# A nanobody against an HxlR-type helix-turn-helix protein

The surface this nanobody covers has two parts: a group of helices that mixes aromatic and charged side chains, and a loop at the end of the target chain, here called the tail. The target is an HTH hxlR-type domain-containing protein from Bacilli.

Target sequence: MTRKIYNCENGCAVESTLQIISGRWKSVILYHLMFDGELRYNELQKFIPGITRRMVSLQLKDLETDGLIYRKVVQEKPLQVVYGMTNYGNSLKNIIELLYHWGEDFNHKNAGKLEEESLTGY

Starting nanobody (VHH, 118 residues): EVQLVESGGGLVQPGGSLTLSCAASGSISSPDRMAWYRQAPGKKRELVAGISIFGRTRYMDSVKGRFTISRDNAKNSVYLQMNSLRAEDTAVYYCAARLFGGGEFAYWGQGTLVTVSS

Predicted starting complex, target first:
């Protein structure tokens, strides 16, 4: 893994957060584990259209290495594994909520520019 | 597959109240947003109220203060408490749900009729 938690001369804390959660797949995985509970590998893959088996494995390894999720063996024969949010990982929920709401407000502000009416619930 | 089942519609007098309910089933993924739309005869479908998975709400102007949307994430259910009903609230009310990552509501109920009449 080559990802770093940066010190930068100014404002490094925001960059550190973005380094940990950036990328399409990590935020989606975290979302499902926060709201759908413990999930097996195959369930995560099904919830995320377009993600390959390799990408799921890489994202889960990164998230586990960063202490955001855990891997638990619930049965050994046959092997069954689930993934879930750690307490540390759940501390990101407020950040994800703020990002979600800002995105909603952005989408609402721009709804009239895209189409006459929107079915997005804004 | 997500399936939405509405209930609670009916006939009510002006000034009355109704509670609409909608349960989402058939999916282990929680909808990131649920909403109530309505459509009166000859008119376009319009958003009445929406609620995010985090509980943030939005209302059309004409129902603010009269309607309250709520949800129970554990049950994947959404509710619309409608108070101080008026004749112009007469419409078919539709429950809608969106899964994470979607733009538009992909899942819709069959609708429940609300009639406000003397």
């Amino acid at each position: 893994m080559t990802r770093k938690i940066y010190n930068c001369e100014n404002g490094c804390a925001v960059e550190s957060t973005l380094q940990i959660i950036s990328g399409r797949w990590k935020s989606v995985i975290l979302y499902h584990l926060m709201f759908d509970g413990e999930l097996r590998y195959n369930e995560l893959q099904k919830f995320i259209p377009g993600i390959t088996r390799r990408m799921v494995s890489l994202q889960l390894k990164d998230l586990e290495t960063d202490g955001l999720i855990y891997r638990k063996v619930v049965q050994e024969k046959p092997l069954q594994v689930v993934y879930g949010m750690t307490n540390y990982g759940n501390s990101l929920k407020n950040i994800i909520e703020l990002l979600y709401h800002w995105g909603e407000d952005f989408n609402h502000k721009n709804a009239g520019k895209l189409e006459e009416e929107s079915l997005t619930g804004y | 597959e997500v399936q939405l089942v509405e209930s609670g519609g009916g006939l009510v007098q002006p000034g009355g109240s109704l509670t609409l309910s909608c349960a989402a089933s058939g999916s282990i993924s929680s909808p990131d947003r649920m909403a109530w739309y309505r459509q009166a005869p000859g008119k376009k479908r319009e958003l009445v109220a929406g609620i995010s998975i985090f509980g943030r709400t939005r209302y059309m102007d004409s129902v603010k203060g009269r309607f309250t949307i709520s949800r129970d994430n554990a049950k994947n259910s959404v509710y619309l408490q409608m108070n101080s009903l008026r004749a112009e609230d007469t419409a078919v009310y539709y429950c809608a749900a969106r899964l994470f990552g979607g733009g538009e509501f992909a899942y819709w109920g069959q609708g429940t009729l609300v009639t406000v009449s003397s």

Residues are numbered sequentially along each chain, not by an antibody scheme. All structures and binding effects here are model predictions, and experiments might show something different. Each design adds one mutation to the running best, which is initially the starting nanobody.

## CDR1 and CDR2 on the helices, CDR3 on the tail

The Asp32→Phe variant is predicted to bind far less tightly than the running best. In CDR1, Asp32 rests against target Tyr100 and hydrogen-bonds to it through both backbone and side chain. With phenylalanine, the binder cannot be placed reliably on the target. The ring cannot replace the side-chain hydrogen bond and may be too large for the space.

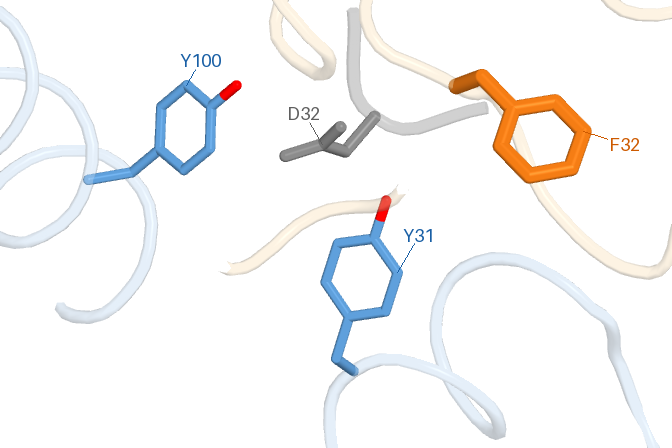
Asp32→Phe laid onto the earlier pose near target Tyr31 and Tyr100, with the old side chain gray, the new one orange and target residues blue. The close-ups each come from a single predicted structure, whose polar contacts are dashed; the discussion ignores those that don't recur across predictions.

With Phe105→Pro, the binder is expected to hold the target far less firmly. Phe105, in CDR3, lies along target Leu119, Thr120 and Gly121, and its backbone hydrogen-bonds to that of Leu119. The proline variant has no dependable binding arrangement. Proline lacks a backbone NH and restricts the chain's shape, so it may distort the stretch of CDR3 that meets the tail.

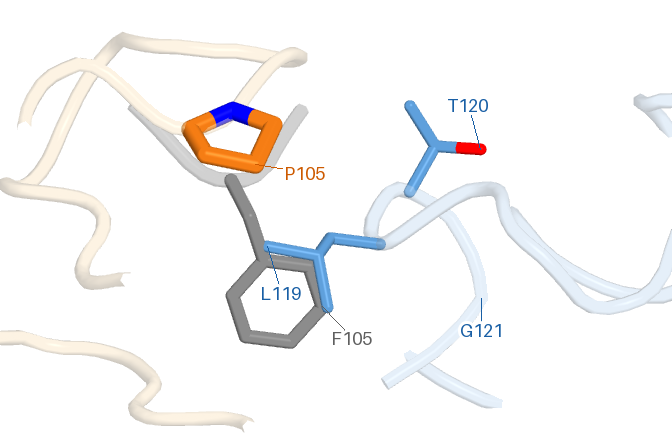
Phe105→Pro beside target Leu119, Thr120 and Gly121.

Modelling Phe105→Ser suggests about unchanged binding, so the running best keeps phenylalanine. Serine makes no lasting contact, and binder Arg33 and Arg58 lose hydrogen bonds to the tail's backbone. Binder Ala106 replaces binder Glu104 against target Leu119, which may partly compensate. The ring appears dispensable, so proline's problem is more likely its effect on the backbone.

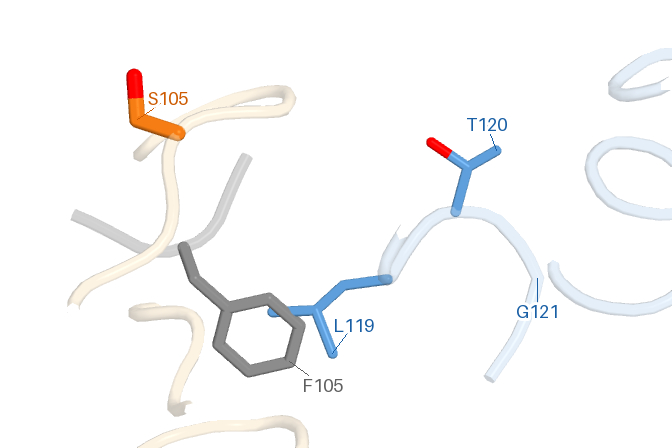
Phe105→Ser beside target Leu119, Thr120 and Gly121.

According to the prediction, the Phe54→Arg variant binds far worse than the running best. Phe54, in CDR2, nestles among target Phe35, Lys93, Ile96, Glu97 and Tyr100, whereas arginine yields no convincing complex. This site probably favors a nonpolar ring: even lysine and glutamate can line a greasy pocket with the carbon portions of their side chains.

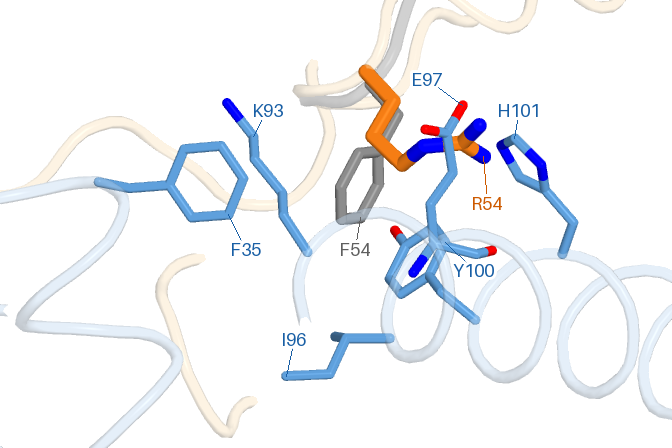
Phe54→Arg laid onto the earlier pose among target Phe35, Lys93, Ile96, Glu97, Tyr100 and His101.

The computed complex with the Ser30→Ile variant is tighter than with the running best, and the mutation is carried forward. Ser30, in CDR1, hydrogen-bonds to target Asp36 through both backbone and side chain, while isoleucine keeps only the backbone bond. The contacts do not explain the gain, though a branched side chain might steady the loop.

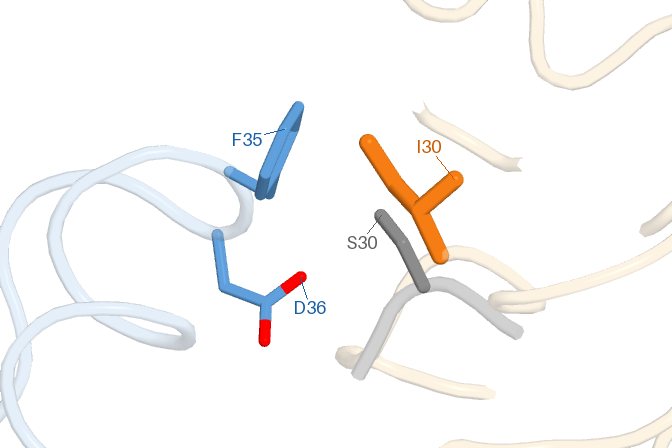
Ser30→Ile beside target Phe35 and Asp36.

With Phe105→Trp, the binder is predicted to hold the target less firmly. Tryptophan hydrogen-bonds to the backbone of target Leu119 and Thr120 and still lies against Thr120 and Gly121, but it gives up phenylalanine's packing against Leu119. Binder Tyr37 trades a hydrogen bond with target Ser118 for one with Leu119, and binder Ile28 leaves target Glu43. The larger ring may force a less favorable fit, despite its new hydrogen bonds.

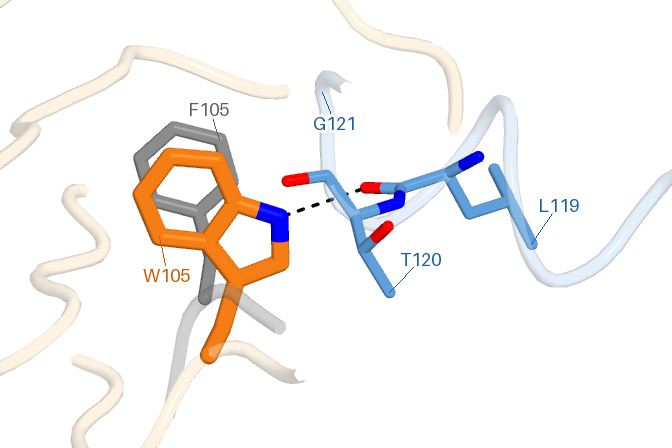
Phe105→Trp beside target Leu119, Thr120 and Gly121.

## Around target Thr120 and Tyr122

Modelling Gly103→Glu suggests far poorer binding. Gly103, in CDR3, only grazes target Thr120, and the glutamate variant finds no reliable position on the target. So little contact cannot explain the loss. One possibility is that negative charge is unwelcome near a target surface that carries Glu104 and Asp105.

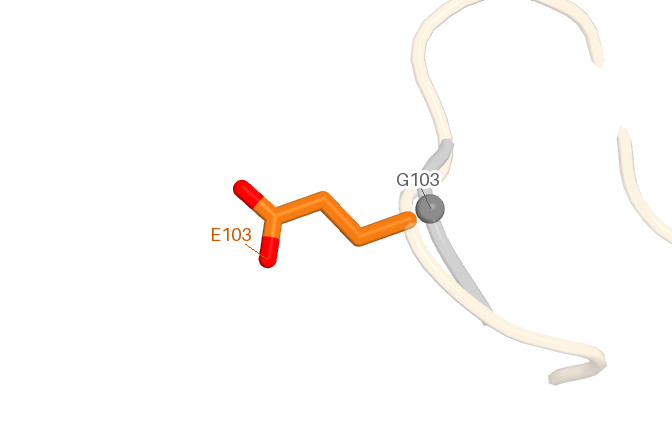
Gly103→Glu laid onto the earlier pose, with no target residue close enough to be drawn.

According to the prediction, the Arg98→Glu variant binds far worse than the running best. At this stage Arg98, in CDR3, makes only glancing contact with target Tyr100, Glu104 and Thr120, yet no trustworthy complex emerges after the swap. Reversing the charge near target Glu104 plausibly turns attraction into repulsion, since charges interact without close packing.

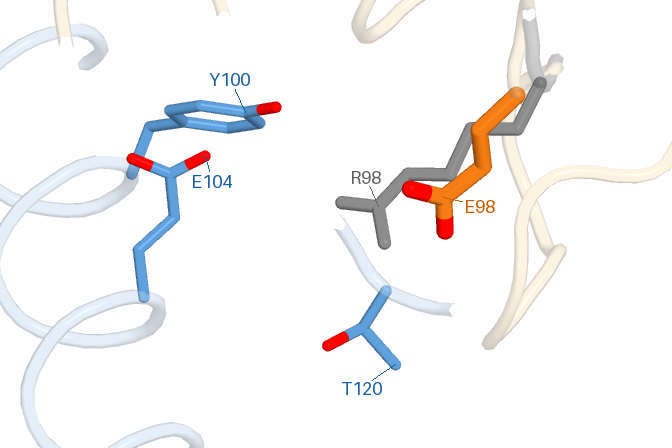
Arg98→Glu laid onto the earlier pose near target Tyr100, Glu104 and Thr120.

The Arg58→Gln variant is computed to bind about as tightly as the running best, and arginine stays. Arg58, in CDR2, leans on target Tyr122, while glutamine has no consistent partner. Binder Arg98 and Phe100 gain contacts with target Tyr100, but binder Arg33 loses its salt bridge to target Glu104, and binder Tyr37 lets go of target Ser118. These shifts may roughly cancel.

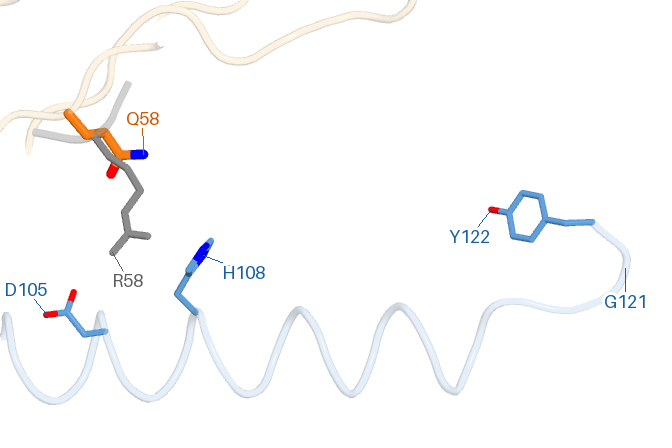
Arg58→Gln near target Asp105, His108, Gly121 and Tyr122.

With Arg98→Ser, the modelled binder holds the target far less firmly. Arginine's light contacts with target Tyr100, Glu104 and Thr120 give way to an uncertain placement of the whole binder. Serine is neutral, so repulsion alone cannot account for both losses at this position. Arginine probably contributes something of its own through charge, length or both.

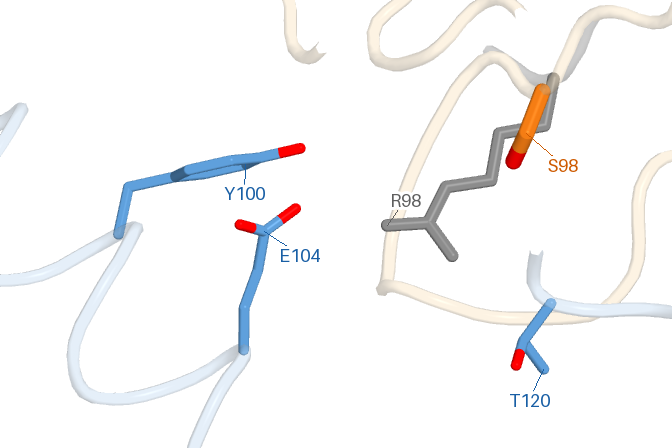
Arg98→Ser laid onto the earlier pose near target Tyr100, Glu104 and Thr120.

Modelling Gly103→Tyr suggests better binding, and tyrosine joins Ile30 in the running best. Where glycine only brushes target Thr120, tyrosine packs against it and reaches target Asn107 and Ala111. Binder Phe100 also gains contact with target Tyr100, although binder Arg56 loses a salt bridge to target Glu104. The ring seems to fill space between helix and tail, which argues against bulk alone as the trouble with glutamate here.

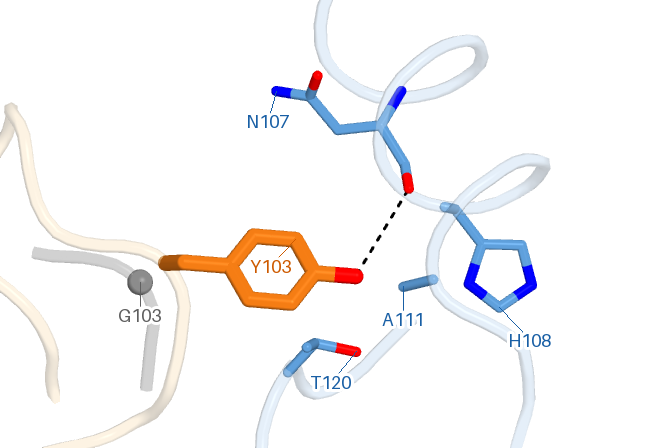
Gly103→Tyr near target Asn107, His108, Ala111 and Thr120.

According to the prediction, the Arg98→Ile variant binds worse than the running best. With binder Tyr103 in place, Arg98 forms a salt bridge to target Glu104, which isoleucine exchanges for packing against target Thr120. Binder Arg56 picks up a bridge to that glutamate, and contacts around target Tyr100 reshuffle. Apparently these changes do not make up for the missing arginine.

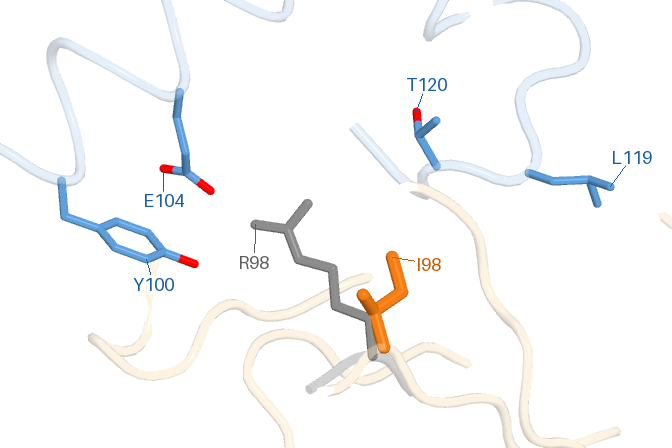
Arg98→Ile near target Tyr100, Glu104, Leu119 and Thr120.

The predicted complex with the Arg98→Tyr variant is less tight than with the running best. Tyrosine loses the salt bridge to target Glu104 and finds no stable contact of its own. Among other shifts, binder Arg33 hydrogen-bonds to target Tyr122 instead of the Gly121 backbone. Isoleucine and tyrosine cost less than serine, hinting that bulk helps, but they are tested alongside binder Tyr103, so the comparison is imperfect.

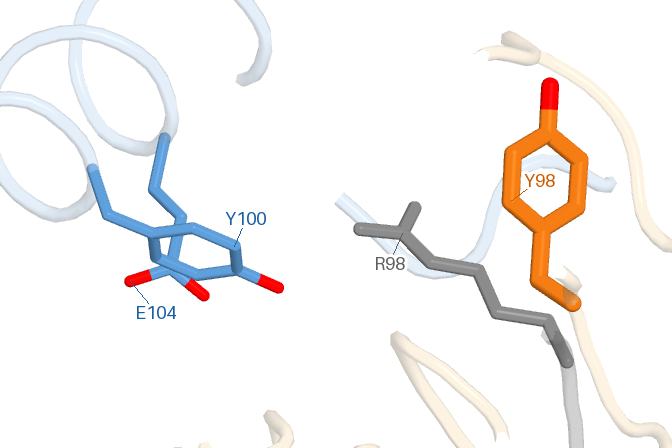
Arg98→Tyr near target Tyr100 and Glu104.

## The helix carrying target Tyr100, His101 and Glu104

With Arg33→Tyr, the binder is expected to hold the target far less firmly. Arg33, in CDR1, links helix and tail through a salt bridge to target Glu104 and hydrogen bonds to the backbone of target Thr120 and Gly121. Tyrosine merely skims target Tyr100, Glu104 and Gly121, and binder Tyr103 shifts from target Ala111 to Tyr122. A single hydroxyl probably cannot stand in for arginine's charged tip, which donates several hydrogen bonds at once.

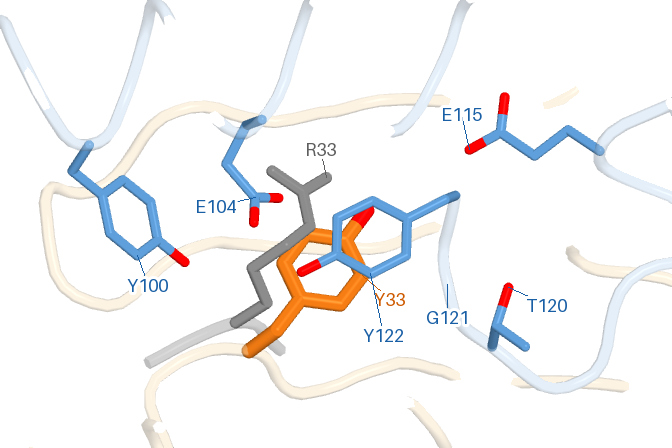
Arg33→Tyr near target Tyr100, Glu104, Thr120, Gly121 and Tyr122.

Modelling Arg33→Asn suggests far poorer binding. In place of arginine's links to target Glu104 and the tail, there is no well-defined complex. Asparagine can donate hydrogen bonds, but it is short and neutral, so polarity without reach or charge appears insufficient.

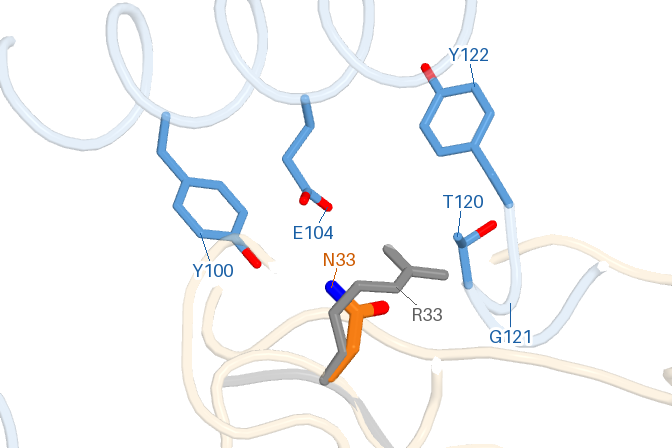
Arg33→Asn laid onto the earlier pose near target Tyr100, Glu104, Thr120, Gly121 and Tyr122.

According to the prediction, the Phe54→Ile variant binds far worse than the running best. Phe54 now touches target His101 as well as Phe35, Lys93, Ile96, Glu97 and Tyr100, while isoleucine leaves the binder's position unresolved. Since both a charged and a nonpolar replacement fare badly, the pocket probably depends on the ring's size and flat shape as well as its greasiness.

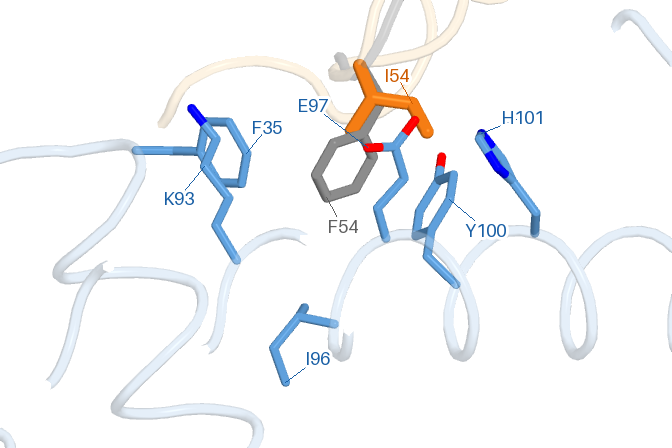
Phe54→Ile laid onto the earlier pose among target Phe35, Lys93, Ile96, Glu97, Tyr100 and His101.

The Arg33→Trp variant is computed to bind far less tightly than the running best. Tryptophan only brushes target Tyr100 and Glu104, replacing neither the salt bridge nor the hydrogen bonds to the tail. The binder shifts, and its Ile28, Leu47 and Tyr103 lose contact with target Glu43, Gly121 and Ala111, respectively. As with tyrosine and asparagine, the likely deficit is a positive charge on a long, flexible arm.

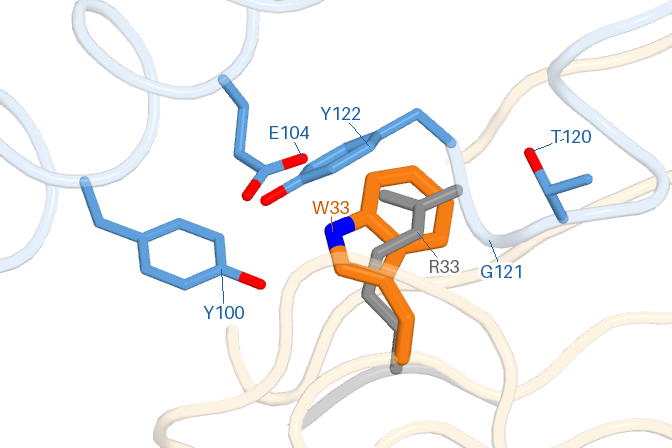
Arg33→Trp near target Tyr100, Glu104, Thr120, Gly121 and Tyr122.

With Ser52→Asp, the binder is predicted to hold the target more firmly, and this design becomes the running best. Ser52, in CDR2, scarcely reaches target Tyr100 and His101, whereas aspartate rests against the first and hydrogen-bonds to the second. Binder Arg33 loses its bond to the backbone of target Thr120. The slightly longer side chain seems to bring a good hydrogen-bond acceptor within range of the histidine, outweighing that loss.

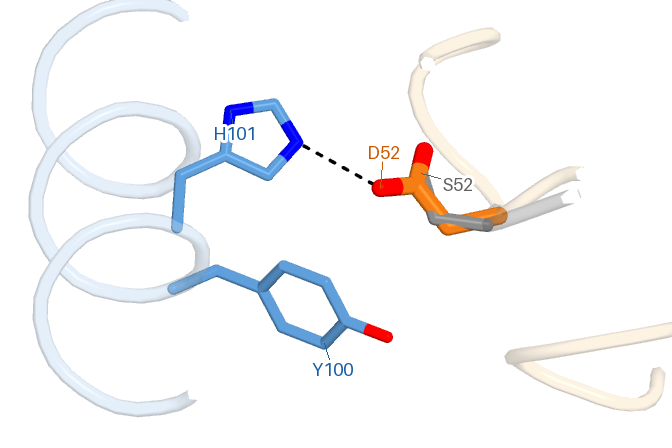
Ser52→Asp beside target Tyr100 and His101.

## The whole interface

The best design overall combines Ser30→Ile, Gly103→Tyr and Ser52→Asp. It is predicted to bind far better than the starting nanobody, and its interface is modelled with confidence.

Final sequence: EVQLVESGGGLVQPGGSLTLSCAASGSISIPDRMAWYRQAPGKKRELVAGIDIFGRTRYMDSVKGRFTISRDNAKNSVYLQMNSLRAEDTAVYYCAARLFGGYEFAYWGQGTLVTVSS

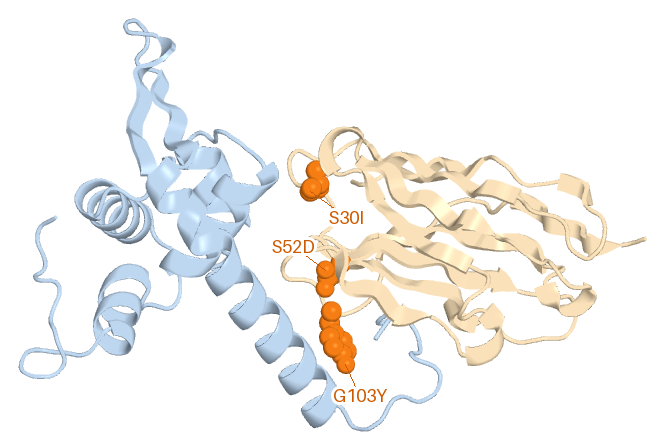
The final complex, with the target pale blue, the binder pale orange, and binder side chains Ile30, Asp52 and Tyr103 as orange spheres.

The predictions favor a binder that grips the helices around target Tyr100 while also holding the tail. Binder Phe54 supplies a flat, nonpolar ring for the pocket beside target Phe35 and Ile96, and binder Asp32 supplies a small hydrogen-bonding partner for target Tyr100. Binder Arg33 and Arg98 bring long, positive side chains to target Glu104, with Arg33 also reaching the tail's backbone.

Around that core, the predictions favor a short hydrogen-bond acceptor, aspartate, at binder position 52 and an aromatic tyrosine at 103. Isoleucine is preferred to serine at 30, for reasons the contacts leave open. Binder positions 58 and 105 allow some freedom, accepting glutamine and serine, respectively, with little predicted change.

The changes to avoid in the binder, on these predictions, are neutral replacements for Arg33, neutral or acidic replacements for Arg98, loss of the ring at 54, a bulky ring at 32, glutamate at 103, and proline or tryptophan at 105. Charge is best judged site by site: an acidic side chain improves predicted binding beside target His101 but sharply weakens it when it replaces an arginine facing target Glu104.